# Side-chain swaps in a nanobody against a CheW-like domain

The chosen site on the CheW-like domain-containing protein from Methylophaga sp. mixes hydrophobic side chains with polar groups and exposed backbone. A binder must cover the former while replacing the hydrogen bonds that the latter make with water. All structures and outcomes here come from computational prediction, not measurement.

Target: MLFIPSDTSSDAYEAATTLEKAIEQAKPIANNKDWRTSDFQALIFDVQGLKLAIPLHDLNGILTWPEKSLPKIPGKPNWYSGLYSQGHQHTQVIDTGHIVLPSQYQNSKNKSQFIIAIANGKWGLACNKVESVVTLSPDDVRWRQHSGKRPWLAGTVLKQMCSILNIDELIKKF

Starting nanobody: QVQLVETGGGLVQPGGSLRLSCTASGFTANYNIRTWYRQAPGKQRELVAVILITVDITNYTDSVRGRFTISRDNTKNMVYLQMNSLKPEDTAVYYCNVWNTDSWGQGTQVTVSS

Numbering is sequential along each chain, not by an antibody scheme. Each variant carries swaps in the template, the best nanobody so far.

## 1. N32K

N32K comes out far behind in the prediction. Asn32 in CDR1 hydrogen-bonds to the backbone of target Ile62, whereas the lysine variant cannot be placed reliably. A long, charged side chain probably fits poorly in this arrangement.

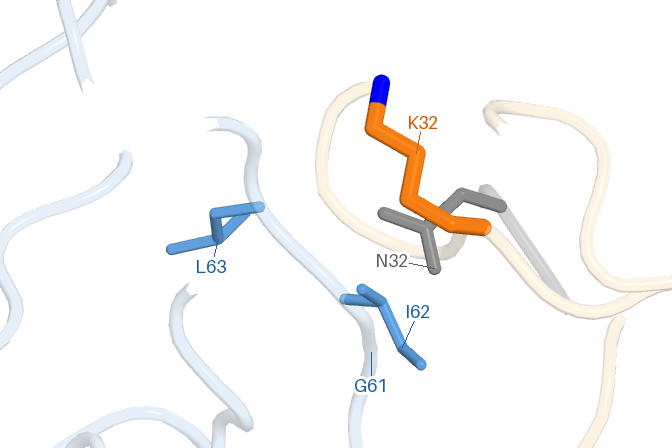
N32K overlaid on the template pose near target Gly61, Ile62 and Leu63, with the old side chain gray, the new orange and target residues blue. Throughout, dashed lines are the polar contacts of just the one model drawn; the text follows the consensus of the predictions, so the two can differ.

## 2. Y31N

Y31N is computed to be favorable and enters the template. Binder Tyr31 has no persistent contact, and its replacement only grazes target Asn60, so the contacts do little to explain the gain.

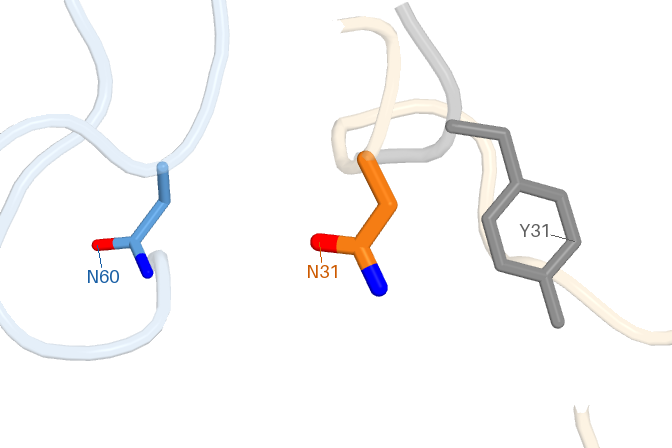
Y31N beside target Asn60.

## 3. N32R

With N32R, the nanobody is expected to be a much weaker binder. Its Asn32 rests against target Gly61 and bonds to the Ile62 backbone, while arginine leaves the pose uncertain. Like lysine, it may be too long for these surroundings.

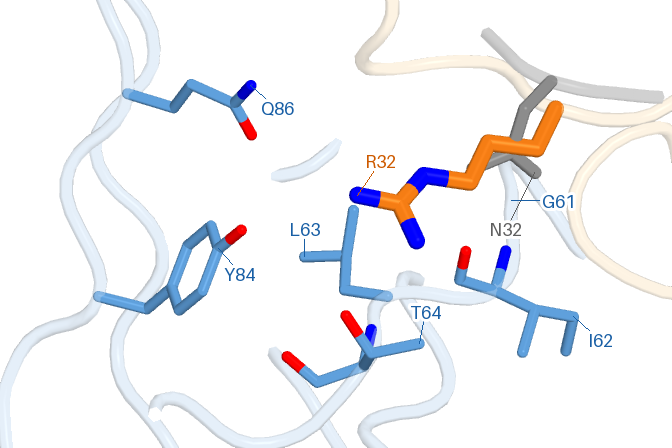
N32R overlaid on the template pose near target Gly61 through Thr64.

## 4. N59V

N59V falls far behind in the prediction. Asn59 in CDR2 hydrogen-bonds to target Gln41 and Thr135 and lies against Val133. A valine side chain cannot make these bonds, which may be why no dependable pose emerges.

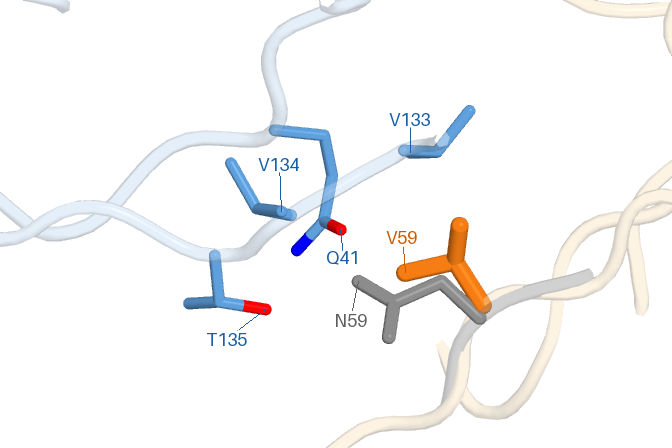
N59V overlaid on the template pose near target Gln41, Val133 and Thr135.

## 5. A29P+N30S+I33F+T54K

A29P+N30S+I33F+T54K is computed to be strongly unfavorable. In the template, Ala29 meets target Gln86, Asn30 engages target Leu63 and Gln89, Ile33 covers target Leu59 and Gly61, and Thr54 bonds to the backbone of target Ile62. The variant has no reliable placement. Added bulk may interfere, but no swap is isolated.

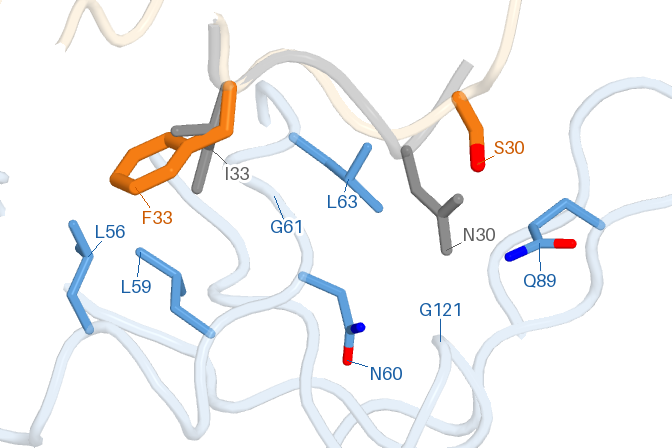
N30S and I33F overlaid on the template pose near target Leu59, Gly61, Leu63 and Gln89.

## 6. V50L+V55N+W99Y

Much weaker binding is expected from V50L+V55N+W99Y. Binder Val50 skims target Leu56 and Val133, Val55 meets target Phe114, and Trp99 both contacts target Leu56 and bonds to its backbone. The new pose is uncertain. Placing a polar amide beside the phenylalanine ring is one possible cost.

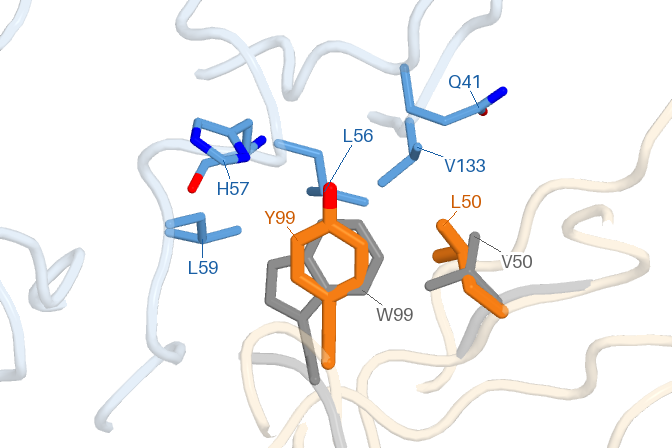
W99Y and V50L overlaid on the template pose near target Leu56, His57 and Val133.

## 7. T28N+N30D+T54S

The prediction puts T28N+N30D+T54S far behind. Binder Thr28 brushes target Gln89, Asn30 hydrogen-bonds to that same residue, and Thr54 engages target Ile62. Although modest in size, the swaps add a charge and trim a side chain, and together they leave no trustworthy pose.

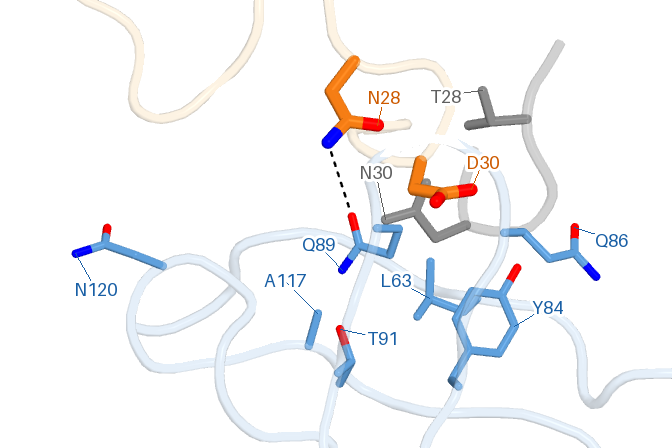
N30D and T28N near target Leu63, Gln86 and Gln89.

## 8. W99L

W99L comes out far ahead in the prediction and is carried forward. Leucine gives up the tryptophan's hydrogen bond to the backbone of target Leu56 but nestles against both Leu56 and Leu59. Binder Asn100 now bonds to that backbone and meets target His57, while binder Val50 settles against target Leu56. The smaller aliphatic side chain plausibly lets its neighbors approach the helix.

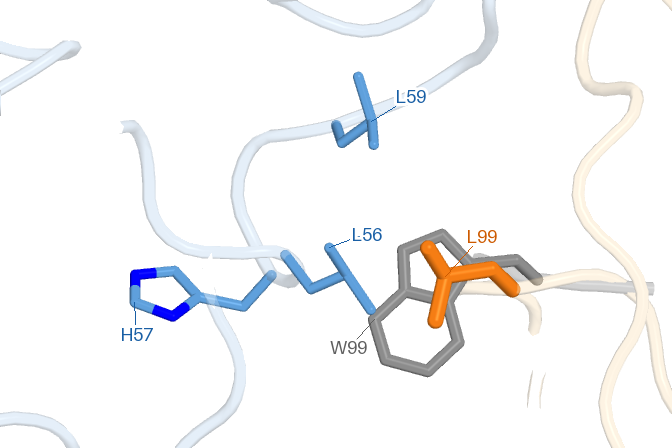
W99L with target Leu56, His57 and Leu59.

## 9. I57F

I57F is computed to be highly unfavorable. Ile57 in CDR2 lies across target Val130 and Ser132, and phenylalanine yields no settled placement. Both are hydrophobic, so shape probably matters here.

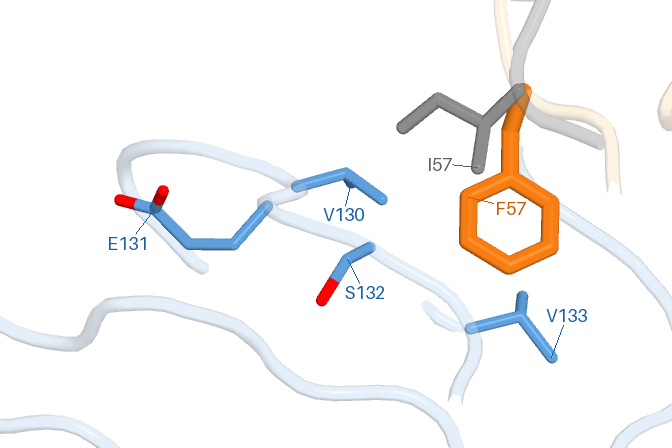
I57F overlaid on the template pose near target Val130 through Val133.

## 10. N32R+V50L+V55E+I57Y

The N32R+V50L+V55E+I57Y variant is expected to bind far more weakly. The swaps alter the binder's partners for target Ile62, Leu56, Phe114, Val130 and Ser132, and the pose becomes unreliable. Another aromatic ring at binder position 57 and a charge facing the hydrophobic patch are both plausible causes.

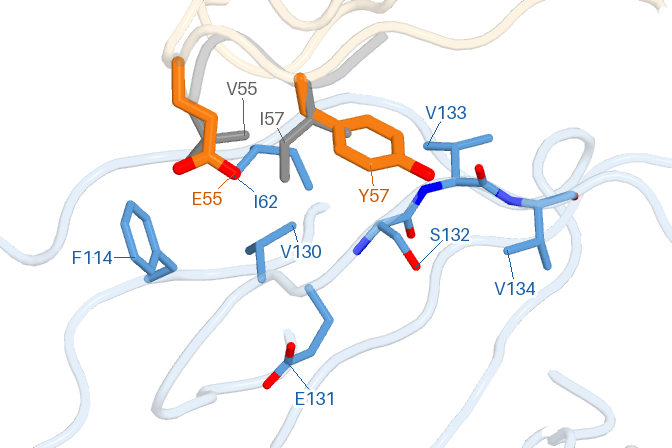
I57Y and V55E overlaid on the template pose near target Phe114, Val130 and Ser132.

## 11. F27S+N32R+T54A+D56N

F27S+N32R+T54A+D56N comes out ahead in the prediction and becomes the template. The pose shifts, and binder positions 32 and 54 lose their bonds to the backbone of target Ile62. Arg32 instead bonds to the backbone of target Asn60, while Ala54 keeps a nonpolar contact with target Ile62. Binder Asn31 now pairs backbone to backbone with that isoleucine and touches target Leu63. Binder Asn59 gains target Val134, and binder Asn30 stops leaning on target Gln89.

Binder positions 27 and 56 make no lasting contact before or after. Since N32R alone was unfavorable earlier, the changed surroundings presumably accommodate it.

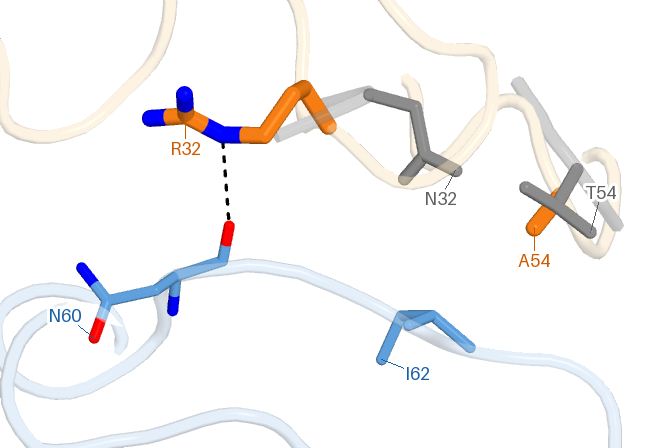
N32R and T54A near target Asn60 and Ile62, with the old binder overlaid on the new pose.

## 12. A54I+T58I+D102E

A54I+T58I+D102E comes out about level in the prediction, so the template stands. Binder Ile54 reaches target Phe114 as well as Ile62. Binder position 58 loses a faint contact with target Val133, which binder Ile57 now meets, and position 102 stays unengaged. The extra hydrophobic contact brings no net gain.

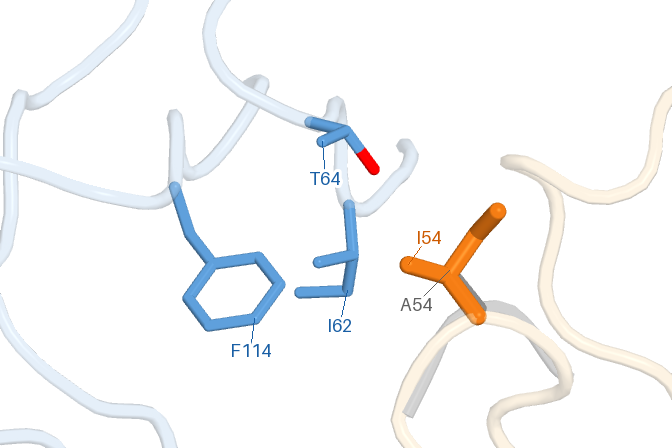
A54I with target Ile62, Thr64 and Phe114.

## 13. T58A+N100F+D102Y

A far weaker binder is expected from T58A+N100F+D102Y. Asn100 in CDR3 hydrogen-bonds to the backbone of target Leu56, His57 and Leu59, whereas phenylalanine merely rests against the first two. The pose moves, and contacts with target Asn60, Ile62 and Val134 are lost. The other two positions scarcely engage the target, making the missing amide the likeliest cause, though unproven.

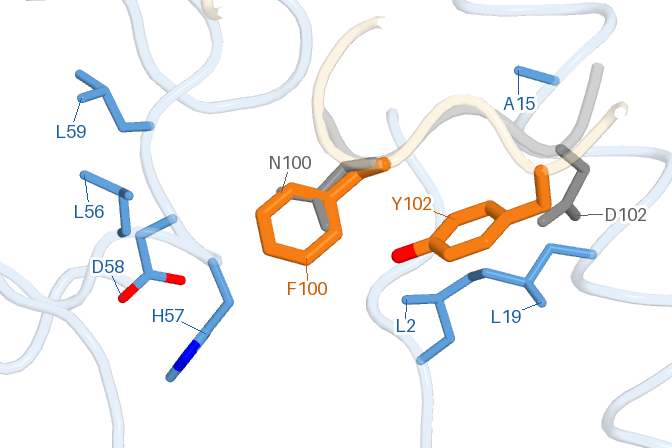
N100F and D102Y near target Leu56 through Leu59, with the old binder overlaid on the new pose.

## 14. A29I

A29I is computed to be roughly neutral and is not kept. Neither side chain holds a target contact. Binder Tyr60 loses a backbone bond to target Thr135, and binder Leu99 parts from target Leu59, at no evident cost.

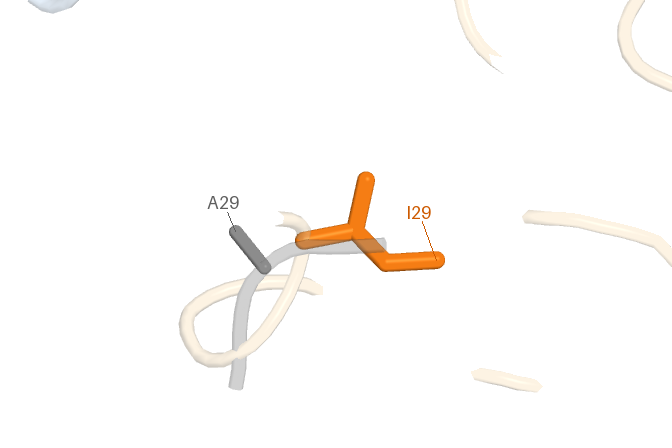
A29I, with no target residue close enough to draw.

## 15. A29I+R34M+D102N

A29I+R34M+D102N is expected to give a stronger binder and becomes the template. None of these positions steadily contacts the target, before or after. Binder Arg32, Asn59 and Tyr60 even lose contacts with target Asn60, Val134 and Thr135, respectively, so contacts do not explain the gain. Because A29I alone is neutral, the benefit probably involves at least one of the charge-removing swaps.

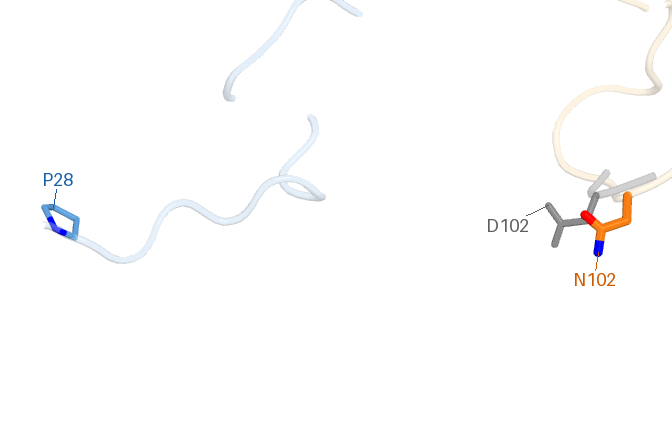
D102N near target Pro28.

## 16. T28Y+N31L+N59S

T28Y+N31L+N59S lands far behind in the prediction. Binder Leu31 only grazes target Ile62, without the backbone pairing, and binder Ser59 trades bonds to target Gln41 and Thr135 for one to the Val133 backbone. Binder position 28 remains unengaged, while the pose shifts and Val50 leaves target Leu56. Serine may be too short to bridge the asparagine's partners, but the swaps' effects cannot be separated.

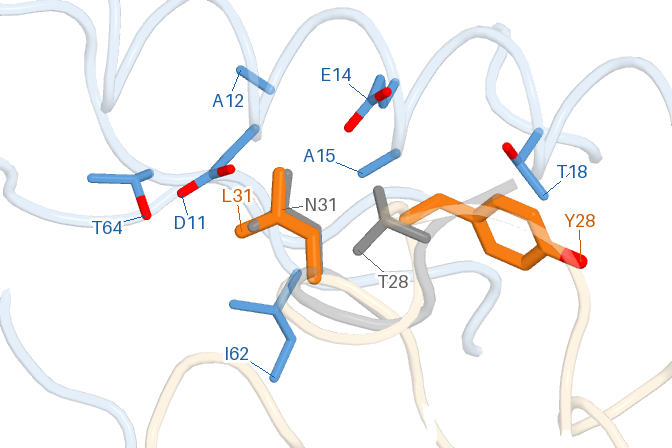
N31L and T28Y near target Ala15, Ile62 and Thr64, with the old binder overlaid on the new pose.

## What the predictions favor

The best design is variant 15, computed to be far ahead of the start. It carries F27S+A29I+Y31N+N32R+R34M+T54A+D56N+W99L+D102N.

Final nanobody: QVQLVETGGGLVQPGGSLRLSCTASGSTINNRIMTWYRQAPGKQRELVAVILIAVNITNYTDSVRGRFTISRDNTKNMVYLQMNSLKPEDTAVYYCNVLNTNSWGQGTQVTVSS

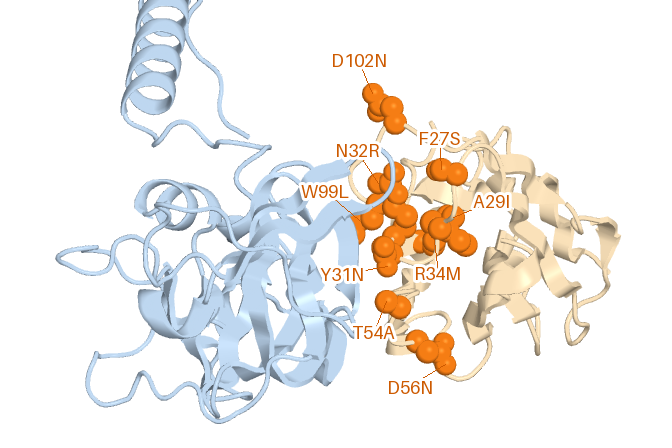
The final complex, with the target pale blue, the binder pale orange and side chains that differ from the start as orange spheres.

The predictions favor aliphatic side chains over the target's hydrophobic surface. Binder Leu99 and Val50 cover target Leu56, and Ile33 covers target Leu59 and Gly61. In CDR2, Leu52, Ala54, Val55 and Ile57 spread across target Ile62, Phe114, Val130 and Val133. Framework Leu47 rests against target Gln41.

Binder asparagines supply the hydrogen bonds. Asn59 bridges target Gln41 and Thr135, Asn100 holds the backbone of target Leu56, His57 and Leu59, and Asn31 pairs with target Ile62 through its own backbone.

The predictions disfavor aromatic rings at binder positions 57 and 99, and every variant that replaces Asn59 or Asn100. Polar replacements for Val55 also fare poorly, though only tested in combination. A long cationic side chain at position 32 is tolerated only alongside other swaps and a shifted pose.